# Sequence changes in a nanobody designed against a Trichococcus NifU domain protein

The target is the NIF system FeS cluster assembly NifU N-terminal domain-containing protein from Trichococcus.

Target sequence: MEKKDLELILANFGPKKEFIGDGYFRIRDKGNEHYEIAYLVSACCGTTNYFPQIAVHVEGDKVVPDSVLDLVSNPAKMLSYSPETSAVMEQELDKLCEKFLAVKNLKAGSTGTPD

Starting nanobody, numbered sequentially rather than by an antibody scheme: EVQLVESGGGLVKPGGSLRLSCAASGFISSFAHTAWFRQAPGKEREFVSAILRSGLTFYARSVKGRFTISRDNAKNSLYLQMNSLRAEDTAVYYCAAIKRGGPIRDPESFDYWGQGTLVTVSS

Predicted structure:
């Protein structure tokens, strides 16, 4: 995931979850180049679960996943960044990024065109 | 407290140009997004243009190619260069900022607003 994609997401999504299609989309700026990107789905009894939430930080032009939390899969996933988990976590981050960009028809590397 | 103050509005003929300025009280580089909105009489406030912290720019379709947003972090200022002005560009123009991100096209996302500067495009 590249920093330009994160900035497109920041410009088009907010810290309050937004229902689009089948689930909720949210991004939060935690300060100091740290962010939380979350897709949430409805669960039993009016609650929502992470599917997933990925904490990230920015290093240069790249976005690095710090943790992945998936409370919907069985078993649940709770991953922290390490040499053993890096490939899986980066794949999960790329999938989540594509989900955010696709749901609002945004394209990676775009200068941004308001509709 | 953050303050935004617009200037540079006025009366201009169709096809003319104006440059709007927005002075911030010292935190313009700390905002995730800064933007211009406008409101014509009897209409809702509408998105004009935004610039992200990275320098990435966005424009409303009605102004793309005619307006240019820019930022000078050293002067704590946001600018809007408006060229090829039309009668439908007549509005009060507002400077706005979001501290921590959010949808740039939604006025309710913005934490800070200036008081506005009037632009009139008329023969």
């Amino acid at each position: 995931m590249e920093k330009k994609d994160l900035e497109l997401i920041l410009a088009n999504f907010g810290p309050k979850k937004e229902f689009i299609g089948d689930g909720y989309f949210r991004i939060r700026d935690k300060g100091n180049e740290h962010y939380e990107i979350a897709y949430l789905v409805s669960a039993c009894c009016g609650t929502t679960n992470y599917f997933p939430q990925i904490a990230v930080h920015v290093e240069g032009d790249k976005v690095v996943p710090d943790s992945v939390l998936d409370l919907v899969s069985n078993p649940a996933k709770m991953l922290s960044y390490s040499p053993e988990t890096s490939a899986v976590m980066e794949q999960e981050l790329d999938k989540l990024c594509e989900k955010f960009l696709a749901v609002k028809n945004l394209k990676a590397g775009s200068t941004g065109t308001p509709d | 407290e953050v303050q935004l103050v617009e200037s540079g509005g006025g009366l201009v003929k169709p096809g003319g140009s104006l440059r709007l300025s927005c002075a911030a009280s010292g935190f313009i580089s700390s905002f995730a997004h800064t933007a211009w909105f406008r409101q014509a009489p009897g209409k809702e406030r509408e998105f004009v243009s935004a610039i992200l912290r990275s320098g990435l720019t966005f424009y409303a379709r009605s102004v793309k190619g005619r307006f240019t947003i820019s930022r000078d972090n050293a002067k704590n200022s946001l600018y809007l260069q408006m060229n090829s002005l039309r009668a439908e560009d007549t509005a009060v123009y507002y400077c706005a900022a979001i501290k921590r991100g959010g949808p740039i096209r939604d006025p309710e996302s913005f934490d800070y607003w200036g008081q506005g500067t009037l632009v009139t495009v008329s023969s």

All structures and binding outcomes here are computed predictions, and experiments might show otherwise.

## Round 1

Swapped into the starting baseline, isoleucine in place of Leu52 (CDR2) and proline in place of Gly102 (CDR3) severely impair predicted binding. Leu52 rests against target Glu7 and Ala11, while Gly102 forms a backbone hydrogen bond with target Leu10. The variant has no reliable pose, and neither change can be singled out.

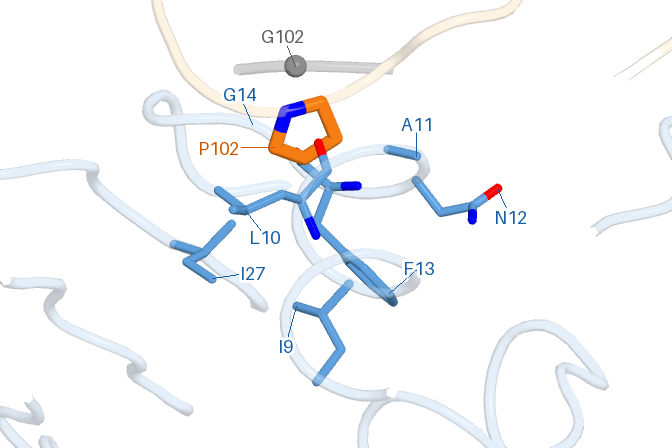
Proline in place of Gly102, overlaid on the earlier pose near target Leu10, with the old side chain gray, the new orange and target residues blue. Only one of the repeated predictions is pictured each time, with dashes for its possible hydrogen bonds; a bond that most other predictions lack is treated as absent in the text.

## Round 2

Methionine in place of His33 (CDR1) merits attention because it weakens predicted binding. His33 touches target Leu10 and Ala11 and hydrogen-bonds to the Leu10 backbone. Methionine's side chain cannot donate that bond, which may explain the variant's uncertain placement.

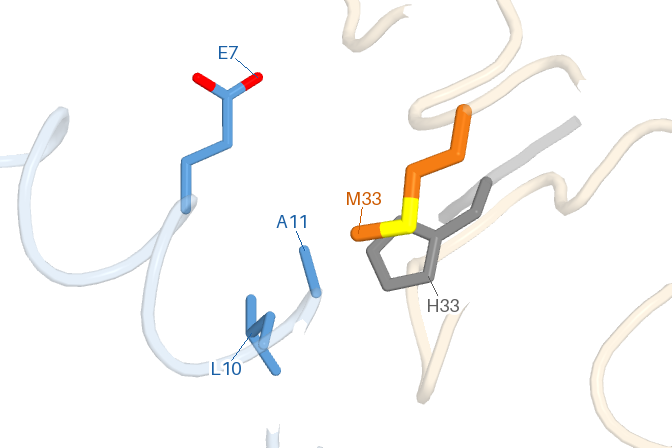
Methionine in place of His33, with target Glu7, Leu10 and Ala11.

## Round 3

According to the prediction, valine in place of His33 and lysine in place of Ser54 (CDR2) make the binder far worse at holding the target. The original side chains hydrogen-bond to target Leu10 and Glu7, respectively. No dependable pose shows what their replacements do.

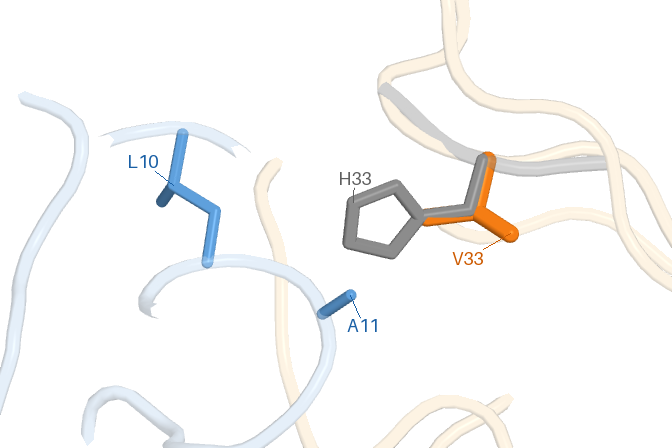
Valine in place of His33, overlaid on the earlier pose beside target Leu10 and Ala11.

## Round 4

The variant with leucine in place of Arg105 (CDR3) is set against the baseline, and its predicted binding is indistinguishable. Both residues lie against target Pro114, suggesting that this contact needs no charge. Binder Arg53 gains a salt bridge to target Asp29, while binder His33, Arg100 and Gly102 lose contacts. The change is not retained.

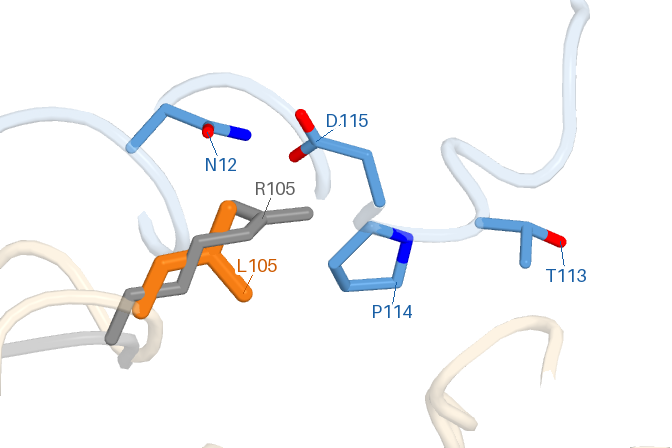
Leucine in place of Arg105, with target Asn12 and Pro114.

## Round 5

Checked in silico, isoleucine in place of Pro103 with tyrosine in place of Ile104 looks like a large downgrade. In the baseline CDR3, Pro103 meets target Phe13 and Gly14, and Ile104 engages target Ala11 through packing and a backbone hydrogen bond. Larger residues may not fit, although the variant's pose is unresolved.

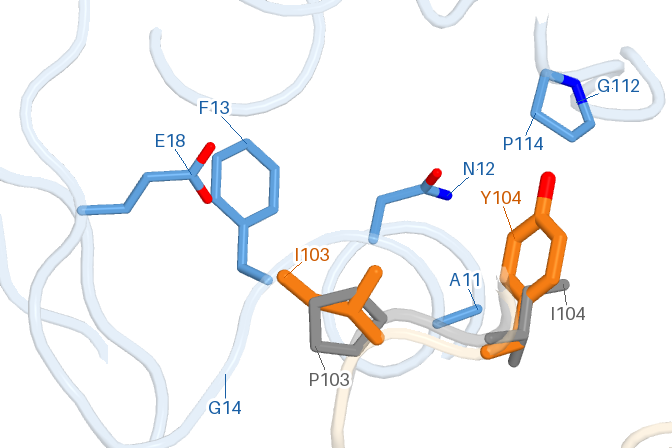
Isoleucine in place of Pro103 and tyrosine in place of Ile104, with target Ala11 through Gly14.

## Round 6

Introduced into the baseline, methionine in place of His33 and tyrosine in place of Arg105 impair predicted binding. Without a trustworthy pose, the original contacts with target Leu10, Ala11 and Pro114 cannot be followed. Methionine is unfavorable alone, so tyrosine need not be responsible.

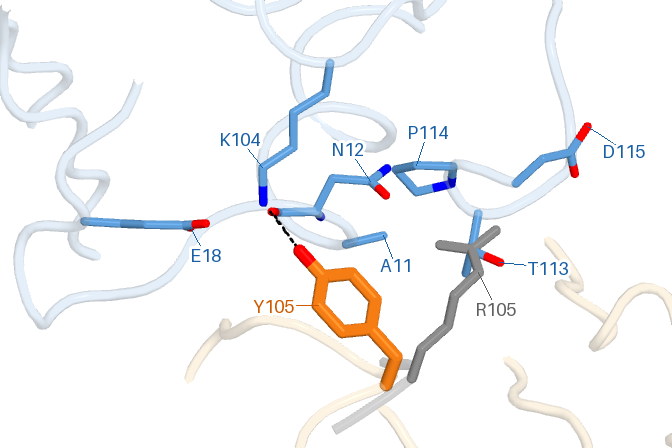
Tyrosine in place of Arg105, with target Asn12, Pro114 and Asp115.

## Round 7

Tyrosine in place of His33 is of interest because it reduces modelled binding. The variant cannot be placed reliably. Its longer side chain may be unable to reproduce histidine's hydrogen bond to the target Leu10 backbone.

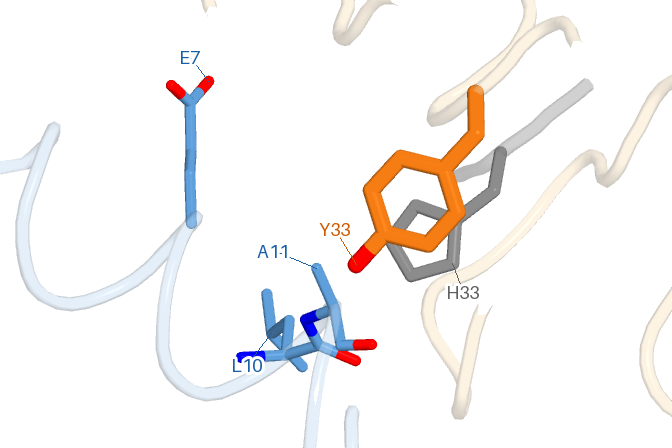
Tyrosine in place of His33, with target Leu10 and Ala11.

## Round 8

By the prediction, arginine in place of Phe58 (CDR2) and asparagine in place of Pro103 loosen the binder's hold. Phe58 lies against target Leu8 and Gly112, and Pro103 against target Phe13 and Gly14. Polar replacements plausibly suit these nonpolar contacts poorly, but no convincing pose emerges. The starting design remains the baseline.

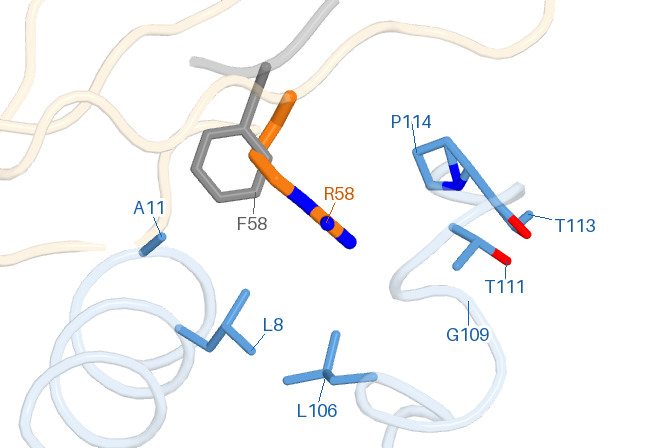
Arginine in place of Phe58, with target Leu8, Ala11 and Pro114.

## Round 9

The variant with tyrosine in place of Ser54 is compared with the baseline, and its predicted binding is far superior. Serine only hydrogen-bonds to target Glu7. Tyrosine nestles among target Lys3, Glu7, Glu33 and Val58, hydrogen-bonds to target Glu33 and Tyr35, and bonds to Glu7 through its backbone. The ring appears to fill available space while delivering its hydroxyl to polar partners.

Nearby, binder Arg53 gains a salt bridge to target Asp29 and binder Leu56 engages target Glu7, although binder His33 loses contact with target Ala11. This variant becomes the baseline.

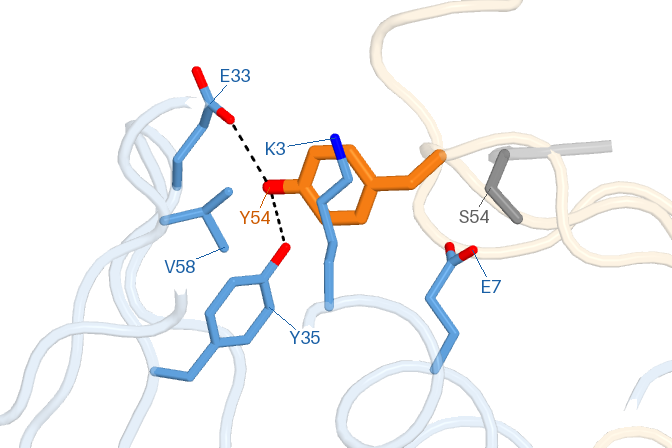
Tyrosine in place of Ser54, with target Lys3, Glu7, Glu33, Tyr35 and Val58.

## Round 10

Assessed computationally, leucine in place of Ala32 (CDR1) with tyrosine in place of Lys99 (CDR3) looks like an upgrade. Ala32 only grazes target Asp29, whereas leucine makes hydrophobic contact with target Leu10. Lys99 has no stable partner, and tyrosine just brushes target Asp29. Binder Arg105 gains a hydrogen bond to the target Pro114 backbone, while binder Tyr54 loses its packing against target Glu33. The two changes cannot be credited separately, and both are carried forward.

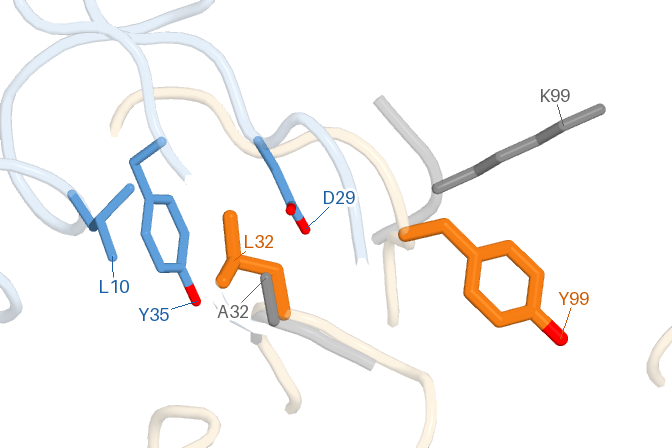
Leucine in place of Ala32 and tyrosine in place of Lys99, with target Leu10, Asp29 and Tyr35.

## Round 11

Swapped into the baseline, glutamate in place of Tyr54 sharply impairs predicted binding. Glutamate forms a salt bridge with target Lys3 but gives up target Glu33, Tyr35 and Val58. It also sits near the like-charged target Glu7, to which binder Arg53 and Leu56 lose their backbone hydrogen bonds. Repulsion and lost contacts probably outweigh the bridge.

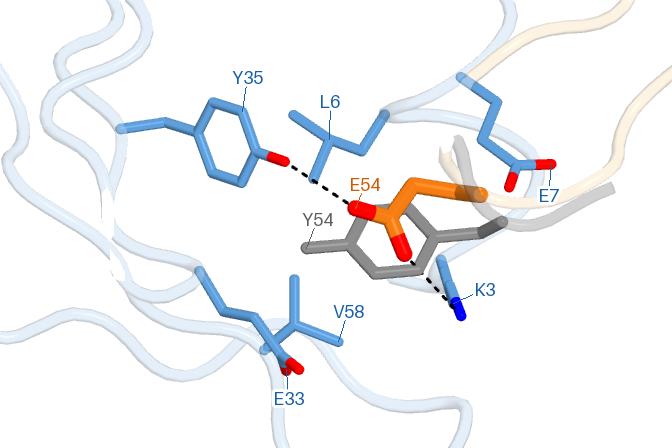
Glutamate in place of Tyr54, with target Lys3, Glu7 and Glu33.

## Round 12

Phenylalanine in place of Tyr54 with alanine in place of Ile104 is notable because it greatly weakens predicted binding. Phenylalanine preserves the ring packing but lacks the hydroxyl that bonds to target Glu33 and Tyr35. Alanine keeps the contacts with target Ala11, though with less hydrophobic surface. Binder Arg105 also loses its bond to target Pro114. Either change could account for the decline.

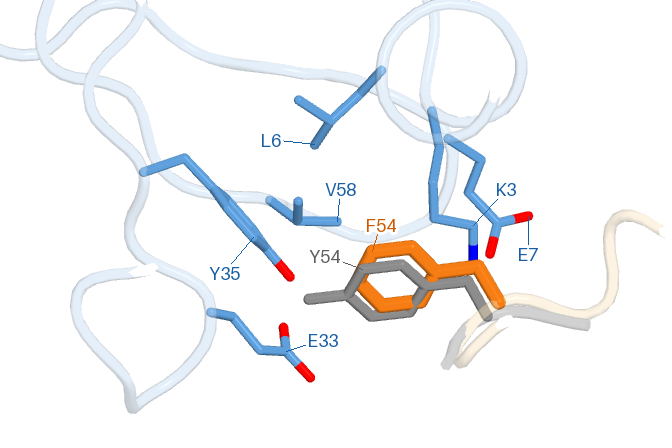
Phenylalanine in place of Tyr54, with target Glu33, Tyr35 and Val58.

## Round 13

According to the prediction, glycine in place of Arg53 (CDR2) leaves the binder much less able to hold the target. Arginine forms a salt bridge with target Asp29, a hydrogen bond with target Tyr35 and a backbone bond with target Glu7. The variant lacks a credible pose, perhaps because glycine removes the side-chain interactions and loosens the loop.

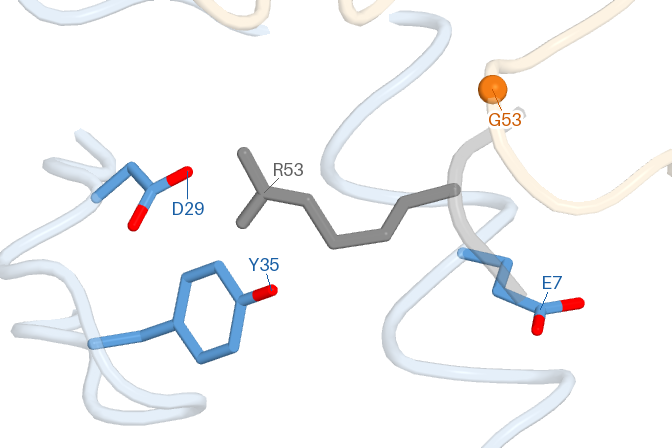
Glycine in place of Arg53, with target Glu7, Asp29 and Tyr35.

## Round 14

The variant with serine in place of Leu52 and phenylalanine in place of Tyr54 is set against the baseline, and its computed binding is far inferior. Serine loses leucine's packing against target Glu7 and Ala11. Phenylalanine touches target Lys3, Glu7 and Leu10 without tyrosine's hydrogen bonds. Binder Arg53 and Leu56 also lose their backbone bonds to target Glu7, suggesting that the pair unseats CDR2.

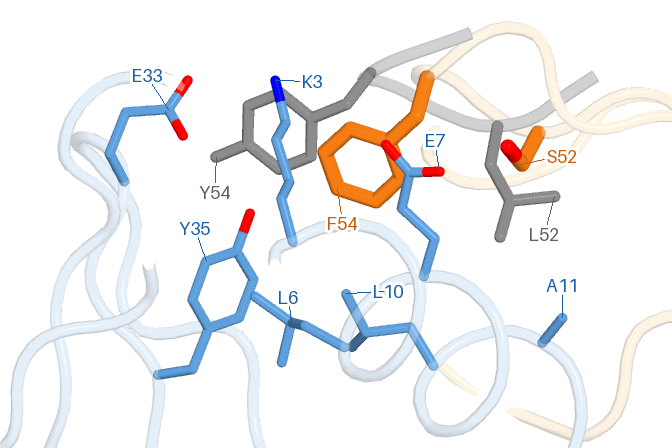
Serine in place of Leu52 and phenylalanine in place of Tyr54, with target Glu7, Leu10 and Ala11.

## Round 15

Checked in silico, leucine in place of Gly102 looks like a major downgrade. Glycine now only skims target Leu10, Ala11 and Phe13 through Pro15. Leucine presses against target Pro15, and binder Tyr54 regains packing with target Glu33, but binder Pro103 and Arg105 lose contacts with target Asn12. The added bulk may displace CDR3.

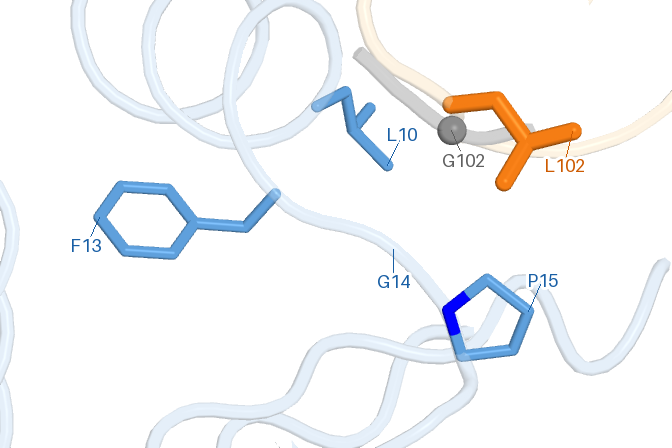
Leucine in place of Gly102, with target Phe13, Gly14 and Pro15.

## Round 16

Introduced into the baseline, tyrosine in place of Pro103 strongly impairs predicted binding. Proline contacts target Asn12 and Phe13, whereas tyrosine keeps only Asn12, to which binder Arg105 loses its hydrogen bond. Proline's compact, rigid ring may shape the loop, consistent with rounds 5 and 8.

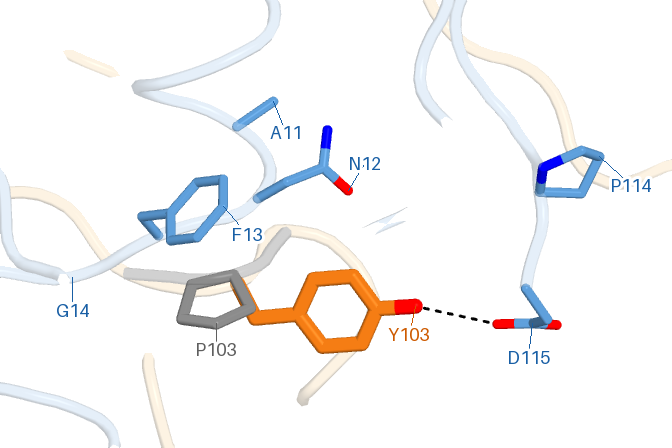
Tyrosine in place of Pro103, with target Asn12 and Phe13.

## Round 17

Leucine in place of Gly55 (CDR2) is informative because it leaves predicted binding about the same. Glycine's backbone hydrogen bond to target Glu7 gives way to a glancing contact, so that bond seems dispensable. The baseline from round 10 stands.

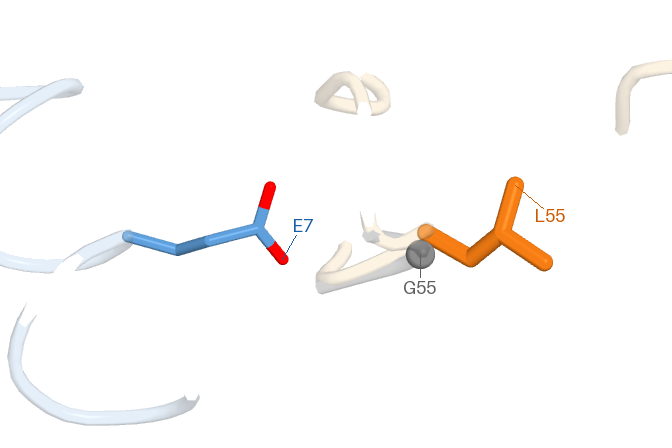
Leucine in place of Gly55, with target Glu7.

## Round 18

By the prediction, threonine in place of Ile98 (CDR3) makes the binder better at holding the target. Neither residue touches the target consistently, so direct contacts do not explain the gain. Binder Tyr54 recovers its packing against target Glu33, possibly an indirect effect. The change is kept.

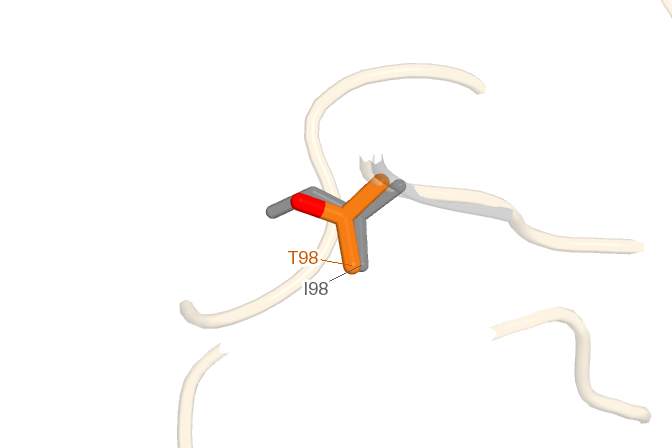
Threonine in place of Ile98, with no target residue near enough to draw.

## Final design and what the predictions favor

The round 18 variant is the best overall, with far better predicted binding than the start and a confidently modelled interface. Its new residues are Leu32, Tyr54, Thr98 and Tyr99.

Final sequence: EVQLVESGGGLVKPGGSLRLSCAASGFISSFLHTAWFRQAPGKEREFVSAILRYGLTFYARSVKGRFTISRDNAKNSLYLQMNSLRAEDTAVYYCAATYRGGPIRDPESFDYWGQGTLVTVSS

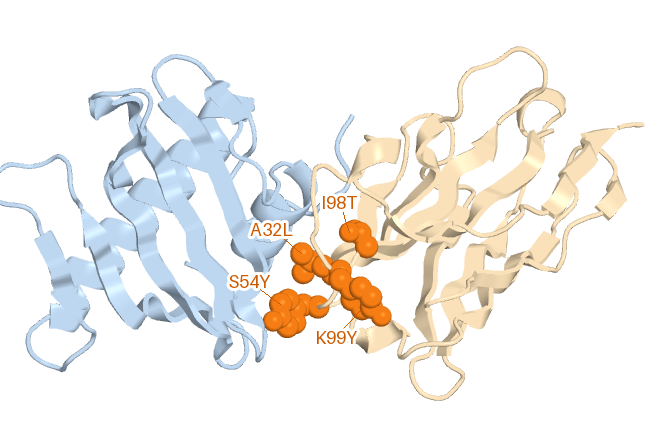
The final complex, with the target pale blue, the binder pale orange and side chains differing from the start as orange spheres.

The predictions favor a binder that covers the target helix from Lys3 to Asn12 and reaches the polar residues beside it. In CDR2, this means tyrosine at 54, offering both ring packing and hydrogen bonds, and arginine at 53, paired with target Asp29. Histidine at binder position 33 suits the target Leu10 backbone, while glycine at 102 and proline at 103 appear to keep CDR3 closely fitted.

Hydrophobic binder residues Leu32, Leu52, Phe58 and Ile104 line the helix, although the evidence for them, as for Tyr99, comes from paired changes. Threonine is preferred to isoleucine at binder position 98, and positions 55 and 105 tolerate leucine without benefit. The predictions disfavor negative charge at binder position 54, removal of the Arg53 side chain, bulk at 102 or 103, and the tested replacements of His33.